# Fitting an antibody to a RelE/ParE family toxin

How does an antibody cover a surface where aromatic and aliphatic side chains lie among charges? Nonpolar groups gain from burial, while polar groups need partners to replace the water they lose. Our site, on a type II toxin-antitoxin system RelE/ParE family toxin from an unclassified Sulfuricurvum, poses both problems.

Target sequence: MRNIKTVVFSKKATYRLTKITDFIYIQTQSESMTLAYMSRLKEYIRDILIHFPESGRKCEEYGKEIRKLVYQGYSILYRLNEPKERVEIVNIFRENLP

Starting antibody Fv: VH: EVQLVQSGAEVKKPGASVKVSCKASGYTFTDYIIYWVRQAPGQGLEWIGEIFAQNSKTNFNEKFKSRATLTVDTSTSTAYLELSSLRSEDTAVYYCARRPPIVYWGQGTLVTVSS VL: DIQMTQSPSSLSASVGDRVTITCKASQNVNKNVAWFQQKPGKAPKGLIRSASTLESGVPSRFSGSGSGTDFTLTISSLQPEDFATYYCQQSATSTITFGQGTKVEIK

Co-folded model of the target and the binder:
């Protein structure tokens, strides 16, 4: 059984989270709703991947050892770093949105 | 509206099995985990295990691993807990909940094991 | 498995009192602790996630703190509806565990 302790976001994933934040703010016009939404999204990613790190489908089209988890239309691309006991989020996107 | 509706109370004899259902509605079932706990009369909460509805992968409390089976039916958005080789100490209320986060709970299913 | 040791097991308090419940983890769980309230005959109710984040609709008199191994749930001014049993839970690994519970009774 894998012992994953942490989830880290790459520079690209962090940039993508910023873009998603901007989009949600535009849609809701509410800072508090935007922060709650983004908090829940990040918490979801961490919880699923700590508890079920192999849940994502292997997706060689995005790179060697890349896996894809889907949630509410988001594709969450990640890899496992077993020596460091962590999941590394490499990208987050939706097909039809920035 | 998110709802989790569990099957009704059960009375079983020692050595039998029980299967409790948890029907979900109001959300995308395959996006979430169904998490199972139980509570014996007058006792605290005890985690049994959990199942990710997307792929049926499970984690278990080691205490239950040999006797508990968790399944989902994505066509009906229903999760199932089956507990075999029942003993009197398995008498409890069994709850399902959706996670993350743990906010939406089923109403509980009383399972009574007596001879 | 990570053990969660909750204290006290019970307490008596009056309306308006400040109530503090502690939970100690047998190893580092970072901030992966939740707190639940349960009244007799009811399913548990989530109060706090991630050690200190209030769930939606939970009154601001509830607060959580801690990181690592030591965690606290505080009720700043106890209300009649707060008499219940409280549980901590860790989810730092794929094995989830609860504290033993703390029953808060009216004095």
């Amino acid at each position: 059984m894998r012992n994953i302790k942490t989830v880290v976001f790459s520079k690209k994933a962090t940039y993508r989270l910023t873009k998603i934040t901007d989009f949600i703010y535009i849609q809701t016009q509410s800072e508090s709703m935007t922060l709650a939404y983004m908090s829940r999204l990040k918490e979801y990613i961490r919880d699923i991947l700590i508890h079920f790190p192999e849940s994502g489908r292997k997706c060689e089209e995005y790179g060697k050892e890349i896996r894809k988890l889907v949630y509410q239309g988001y594709s969450i691309l990640y890899r496992l770093n077993e020596p460091k006991e962590r999941v590394e989020i490499v990208n987050i996107f939706r097909e039809n949105l920035p | 509206e998110v709802q989790l509706v569990q099957s009704g109370a059960e009375v079983k004899k020692p050595g039998a099995s029980v299967k409790v259902s948890c029907k979900a509605s109001g959300y995308t079932f395959t996006d979430y985990i169904i998490y199972w706990v139980r509570q014996a009369p007058g006792q605290g909460l005890e985690w049994i295990g959990e199942i990710f509805a997307q792929n049926s992968k499970t984690n278990f409390n080691e205490k239950f691993k040999s006797r508990a089976t968790l399944t989902v039916d994505t066509s009906t958005s229903t999760a199932y807990l089956e507990l075999s080789s029942l003993r009197s100490e398995d008498t409890a209320v069994y709850y399902c909940a959706r996670r993350p986060p743990i906010v939406y709970w089923g109403q509980g299913t009383l399972v009574t094991v007596s001879s | 498995d990570i053990q969660m040791t909750q204290s006290p097991s019970s307490l008596s308090a009056s309306v308006g009192d400040r109530v503090t419940i502690t939970c100690k983890a047998s190893q580092n769980v970072n901030k992966n602790v939740a707190w639940f309230q349960q009244k007799p005959g009811k399913a548990p109710k989530g109060l706090i996630r991630s050690a200190s984040t209030l769930e939606s609709g939970v009154p601001s008199r509830f607060s959580g703190s801690g990181s690592g191994t030591d965690f606290t749930l505080t009720i700043s001014s106890l209300q009649p509806e707060d008499f219940a049993t409280y549980y901590c839970q860790q989810s730092a690994t794929s094995t989830i565990t609860f504290g033993q519970g703390t029953k808060v009774e009216i004095k």

All structures and binding outcomes here are computed predictions, not measurements. HC and LC mark the antibody's heavy and light chains, and residues without either label belong to the target. Numbering is sequential along each chain. Each round modifies the parent, the best design so far, and is compared with it.

## The heavy-chain loops and light-chain rim

Round 1. HC Phe52, in CDR-H2, rests against target Ile48, Phe52, Ser55 and Leu69. Does HC p.Phe52Val hurt binding?

Prediction: Yes, badly. The variant cannot be placed reliably on the target. Valine is probably too small to fill this largely hydrophobic patch.

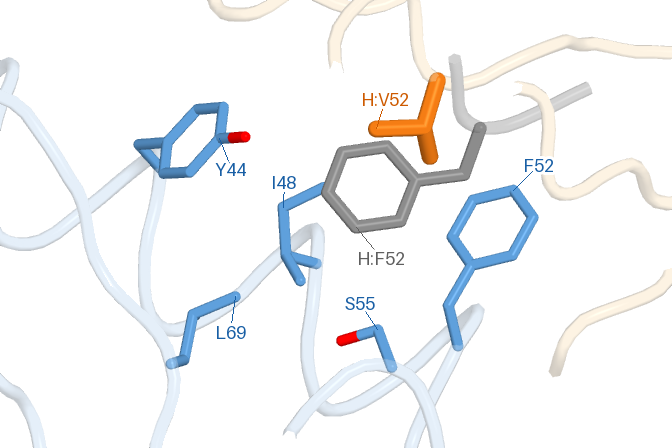
HC p.Phe52Val, with the old side chain gray, the new one orange, and target Tyr44, Ile48, Phe52, Ser55 and Leu69 blue. Each close-up shows one of several predicted models, with close polar atoms joined by dashes; the discussion ignores those that don't recur across predictions.

Round 2. HC Tyr32, in CDR-H1, hydrogen-bonds to target Tyr71. HC Asn59, in CDR-H2, bonds to the His51 backbone and touches target Phe52. Would HC p.Tyr32Val + HC p.Asn59Tyr make binding worse or better?

Prediction: Much worse. No dependable binding geometry emerges. Lost hydrogen bonds may be responsible, but the substitutions cannot be judged separately.

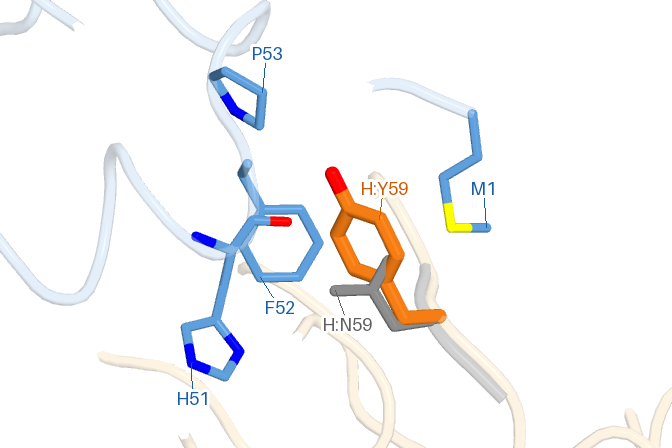
HC p.Asn59Tyr, laid onto the parent's pose, with target Met1, His51, Phe52 and Pro53.

Round 3. HC Arg99, in CDR-H3, forms a salt bridge with Asp47 and both touches and hydrogen-bonds to His51. LC Asn32, in CDR-L1, has no stable partner. Is HC p.Arg99Gly + LC p.Asn32Tyr likely to strengthen binding?

Prediction: Yes, likely, and this becomes the parent. HC Gly99 gives up the arginine's contacts, while LC Tyr32 lies against Arg46. HC Glu50 now also presses on His51, and HC Pro100 on Ile48. Closer packing may outweigh the lost salt bridge, though neither substitution can claim the gain alone.

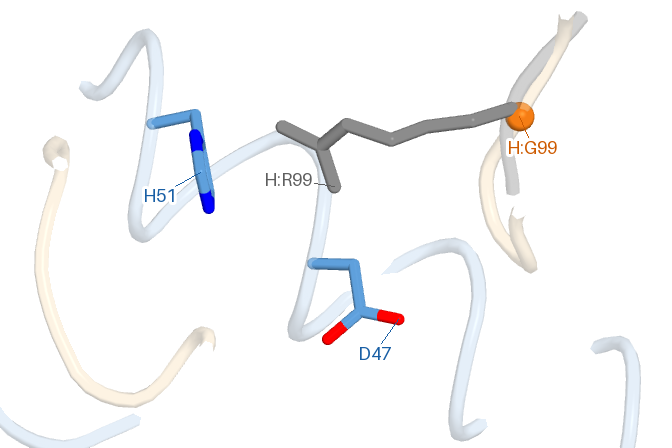
HC p.Arg99Gly beside target Asp47 and His51.

Round 4. LC Tyr32 now leans on Arg46. Is complex formation favoured or disfavoured by LC p.Tyr32Phe?

Prediction: Neither, so the parent stays. Phenylalanine meets Arg46 too, suggesting that this contact needs no hydroxyl.

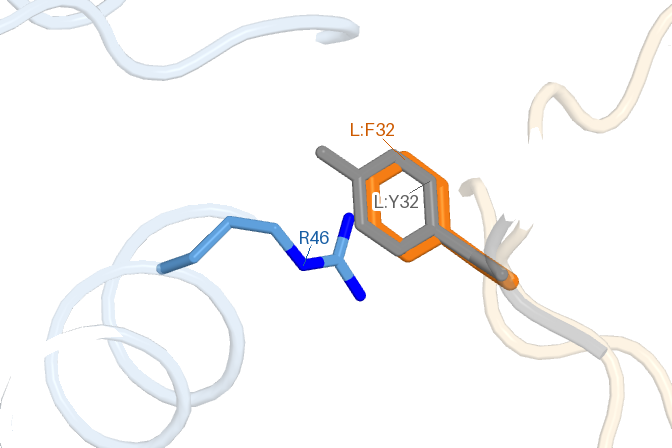
LC p.Tyr32Phe beside target Arg46.

## Around target His51

Round 5. LC Thr93, in CDR-L3, hydrogen-bonds through its backbone to His51. How does LC p.Thr93Ser fare against the parent?

Prediction: About equally, and threonine stays. Serine preserves the backbone bond, so the missing methyl group seems to matter little.

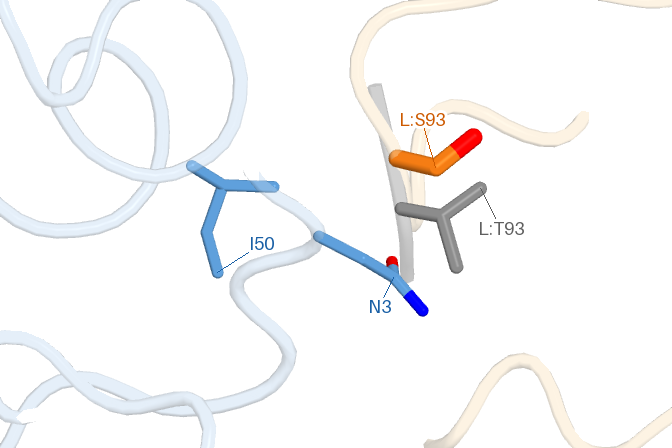
LC p.Thr93Ser with target Asn3 and Ile50.

Round 6. HC Asp31, in CDR-H1, touches Tyr71 and bonds through its backbone to Tyr44. HC Glu50, in CDR-H2, hydrogen-bonds to His51 and lies against it and target Phe52. Does HC p.Asp31Asn + HC p.Glu50Arg hurt binding?

Prediction: Yes, severely. The complex has no trustworthy arrangement. Placing a longer, oppositely charged side chain beside His51 is the likelier cause, although it is not tested alone.

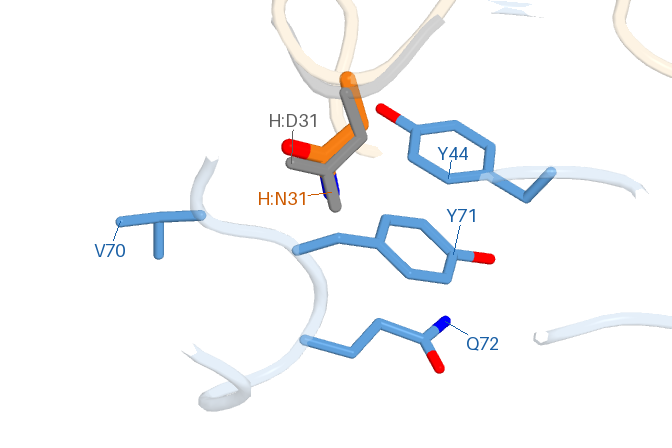
HC p.Asp31Asn with target Tyr44, Val70, Tyr71 and Gln72.

Round 7. HC Asn59 bonds to the His51 backbone, while HC Pro100, in CDR-H3, fits against Tyr44, Asp47 and Ile48. Would HC p.Asn59Val + HC p.Pro100Asn make a worse binder or a better one?

Prediction: Far worse. HC Val59 still touches target Phe52 but loses the hydrogen bond, and HC Asn100 retains only Tyr44. LC Arg49, in the framework, loses packing with Glu43 and sits near the similarly charged Arg40. Both new side chains appear to bring unsuitable polarity.

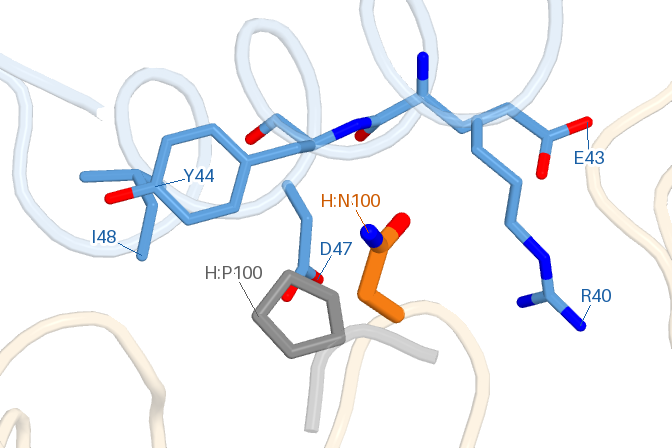
HC p.Pro100Asn with target Arg40, Glu43, Tyr44, Asp47 and Ile48.

Round 8. HC Glu50 hydrogen-bonds to His51, and LC Ala92, in CDR-L3, only grazes Ile4, Lys5, Arg46 and Ile50. Is HC p.Glu50Ile + LC p.Ala92Trp likely to strengthen binding?

Prediction: No, it probably weakens it. HC Ile50 keeps the packing without the bond. LC Trp92 reaches Lys5 and bonds through its backbone to Arg46. His51 gains a bond to LC Ser94 but loses those to HC Asn59 and LC Thr93, a disturbance that may outweigh the additions.

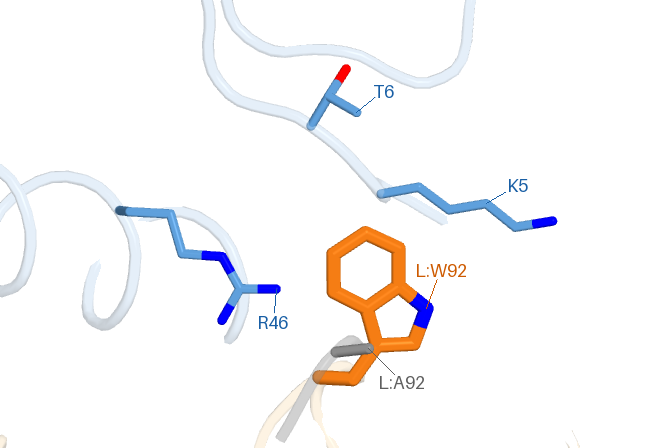
LC p.Ala92Trp with target Lys5, Thr6 and Arg46.

Round 9. HC Glu50 hydrogen-bonds to His51, as LC Ser50, in CDR-L2, does to Glu43. Is complex formation favoured or disfavoured by HC p.Glu50Trp + LC p.Ser50Gly?

Prediction: Strongly disfavoured. Both bonds vanish, and HC Trp50 touches only target Phe52. The antibody shifts, gaining some contacts but losing others, including the bond from HC Tyr32 to Tyr71. Tryptophan's bulk may force that movement.

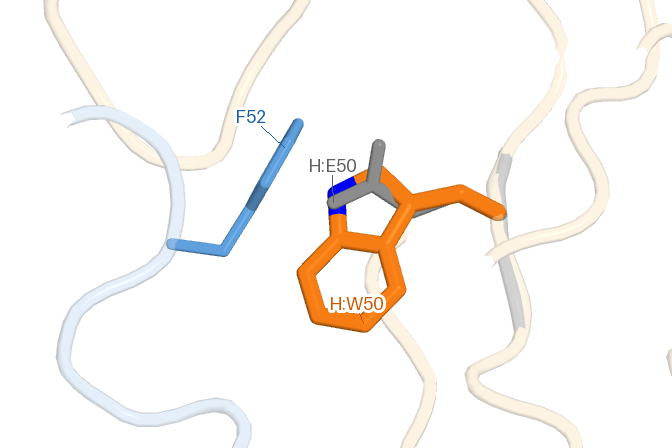
HC p.Glu50Trp beside target Phe52, with the parent laid onto the new pose.

## The edges of CDR-H2 and CDR-L3

Round 10. HC Thr58, in CDR-H2, brushes target Phe52, and the LC Thr93 backbone bonds to His51. How does HC p.Thr58Val + LC p.Thr93Ile compare with the parent?

Prediction: It fares about equally and is not kept. Both contacts persist, and HC Asn55 gains a bond to the Ser55 backbone. Neither threonine hydroxyl appears essential here.

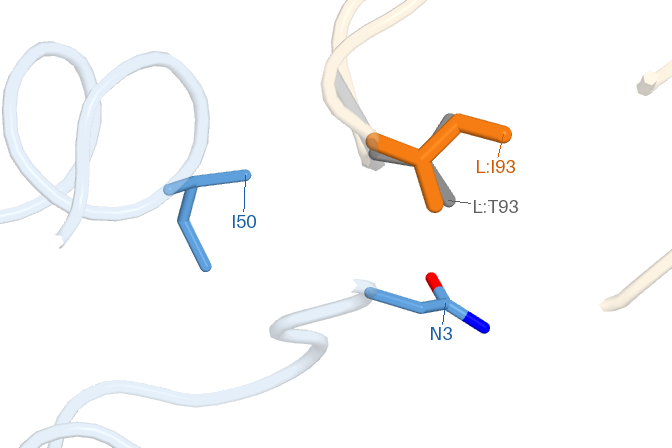
LC p.Thr93Ile with target Asn3 and Ile50.

Round 11. HC Gln54, in CDR-H2, scarcely reaches the target strand at Leu69 and Val70. Does HC p.Gln54Lys hurt binding?

Prediction: No, it helps, giving a new parent. HC Lys54 hydrogen-bonds to the Val70 backbone. Its longer side chain plausibly brings an amine within reach of the carbonyl.

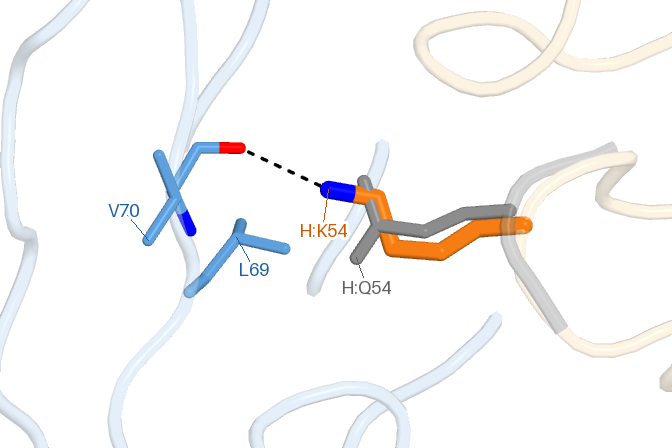
HC p.Gln54Lys beside target Leu69 and Val70.

Round 12. HC Pro100 covers Tyr44, Asp47 and Ile48, while LC Ala92 skims Lys5, Arg46 and Ile50. Would HC p.Pro100Met + LC p.Ala92Gln make binding worse or better?

Prediction: Worse. HC Met100 retains only Asp47. LC Gln92 bonds to the Lys5 backbone and, through its own backbone, to Arg46, but LC Thr93 releases His51. As in round 7, proline's compact ring may fit the helix better than a flexible chain.

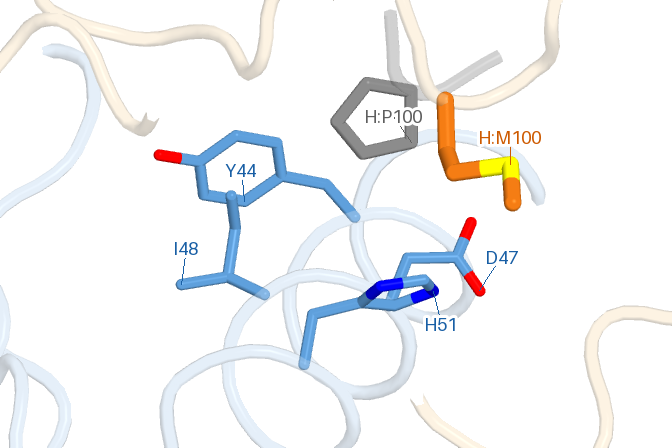
HC p.Pro100Met with target Tyr44, Asp47, Ile48 and His51.

Round 13. In the parent, LC Thr93 still offers its backbone to His51. Is LC p.Thr93Val likely to strengthen binding?

Prediction: No, it probably weakens it greatly. LC Val93 loses the bond and merely grazes Lys5, Ile50 and His51. Serine and isoleucine both keep that bond in the earlier parent, and the contacts do not explain why valine differs.

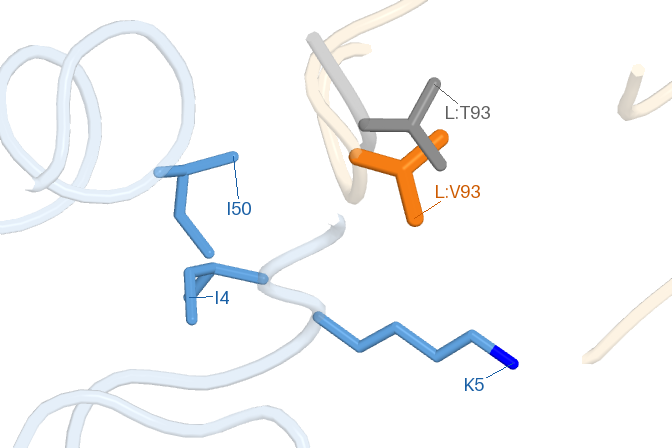
LC p.Thr93Val with target Ile4, Lys5 and Ile50.

Round 14. HC Asn55, in CDR-H2, lightly touches target Ser55, and LC Asn30, in CDR-L1, has no lasting contact. Is complex formation favoured or disfavoured by HC p.Asn55Val + LC p.Asn30Asp?

Prediction: Favoured, and both are carried forward. HC Val55 settles against target Ser55, while LC Asp30 remains without a partner. The gain could reflect packing, longer-range electrostatics or both.

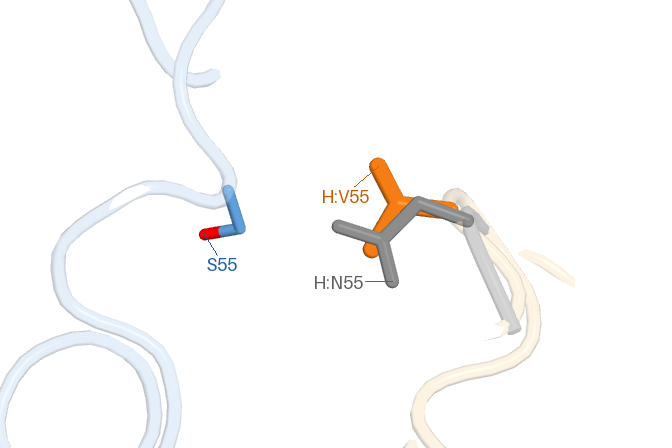
HC p.Asn55Val beside target Ser55.

## The aromatic patch and its polar neighbours

Round 15. HC Tyr32 lies against Tyr44 and Tyr71, hydrogen-bonding to the latter. HC Phe52 covers target Ile48, Phe52, Ser55 and Leu69. How does HC p.Tyr32Phe + HC p.Phe52Gln fare?

Prediction: Much worse than the parent. HC Phe32 loses Tyr71, HC Gln52 loses Ile48 and Leu69, and packing by HC Lys54 and HC Val55 lapses. Together with round 1, this suggests that the patch needs the HC Phe52 ring, though the missing hydroxyl may also matter.

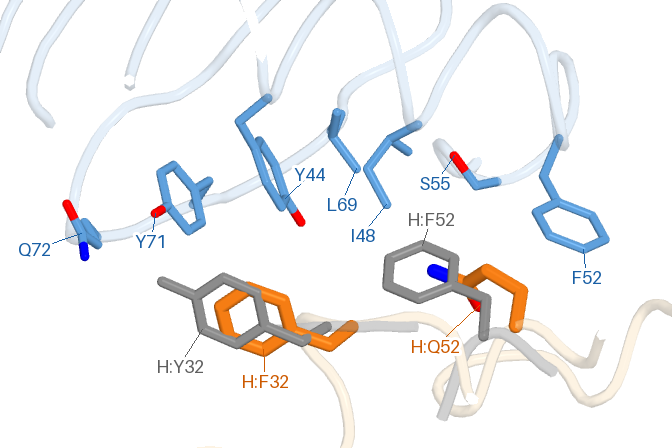
HC p.Tyr32Phe + HC p.Phe52Gln with target Tyr44, Ile48, Phe52, Ser55, Leu69, Tyr71 and Gln72.

Round 16. HC Asp31 touches Tyr71 and bonds through its backbone to Tyr44. HC Lys54 lies along Leu69 and bonds to the Val70 backbone. Does HC p.Asp31Ser + HC p.Lys54Pro hurt binding?

Prediction: Yes, it does. HC Ser31 preserves aspartate's contacts, but HC Pro54 has no steady hold on the target. Proline, lacking lysine's reach and donor group, is the likelier cause.

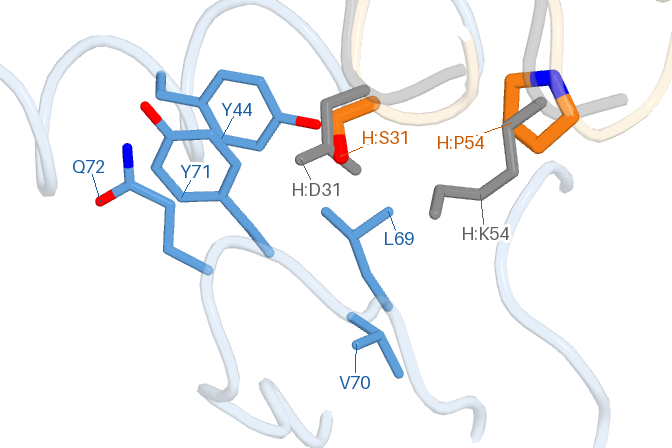
HC p.Asp31Ser + HC p.Lys54Pro with target Tyr44, Leu69, Val70, Tyr71 and Gln72.

Round 17. HC Asn59 engages the His51 backbone and target Phe52, and LC Ser50 bonds to Glu43. Would HC p.Asn59Tyr + LC p.Ser50Asn make binding worse or better?

Prediction: Far worse. LC Asn50 keeps the Glu43 bond, but HC Tyr59 trades asparagine's partners for Met1. That exchange probably explains the loss, which comes despite new His51 contacts from HC Ile33 and LC Ser94.

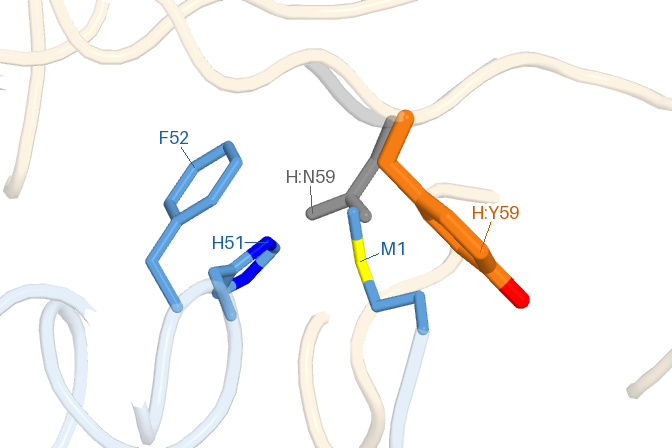
HC p.Asn59Tyr with target Met1, His51 and Phe52.

## The whole interface

The best design comes from round 14 and carries HC p.Gln54Lys + HC p.Asn55Val + HC p.Arg99Gly + LC p.Asn30Asp + LC p.Asn32Tyr. It is predicted to bind far better than the start, with a confidently modelled interface.

Final sequence: VH: EVQLVQSGAEVKKPGASVKVSCKASGYTFTDYIIYWVRQAPGQGLEWIGEIFAKVSKTNFNEKFKSRATLTVDTSTSTAYLELSSLRSEDTAVYYCARGPPIVYWGQGTLVTVSS VL: DIQMTQSPSSLSASVGDRVTITCKASQNVDKYVAWFQQKPGKAPKGLIRSASTLESGVPSRFSGSGSGTDFTLTISSLQPEDFATYYCQQSATSTITFGQGTKVEIK

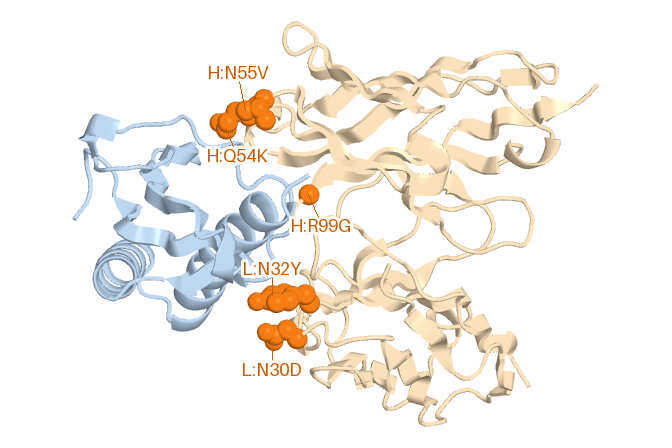
The final complex, with the target pale blue, the antibody pale orange, and side chains that differ from the start as orange spheres.

So what does this target want? The predictions favour an aromatic ring at HC position 52, over target Ile48, Phe52 and Leu69, and compact HC Pro100 against the helix. Around His51 they favour hydrogen-bond partners: HC Glu50, HC Asn59 and the LC Thr93 backbone. At the edges, they favour HC Tyr32 beside Tyr71, a long donor such as HC Lys54 reaching Val70, and a polar residue at LC position 50 facing Glu43. Tyrosine or phenylalanine at LC position 32 suits Arg46 when accompanied by HC Gly99, and HC Val55 is favoured together with LC Asp30.

The predictions argue against small or polar replacements for HC Phe52, and against valine at LC position 93. With less certainty, because the evidence comes from paired substitutions, they also discourage bulky, nonpolar or positive residues at HC position 50, tyrosine or valine at HC position 59, proline at HC position 54, and replacing HC Pro100. Extra contacts at the rim are not expected to repay a disturbed network around His51.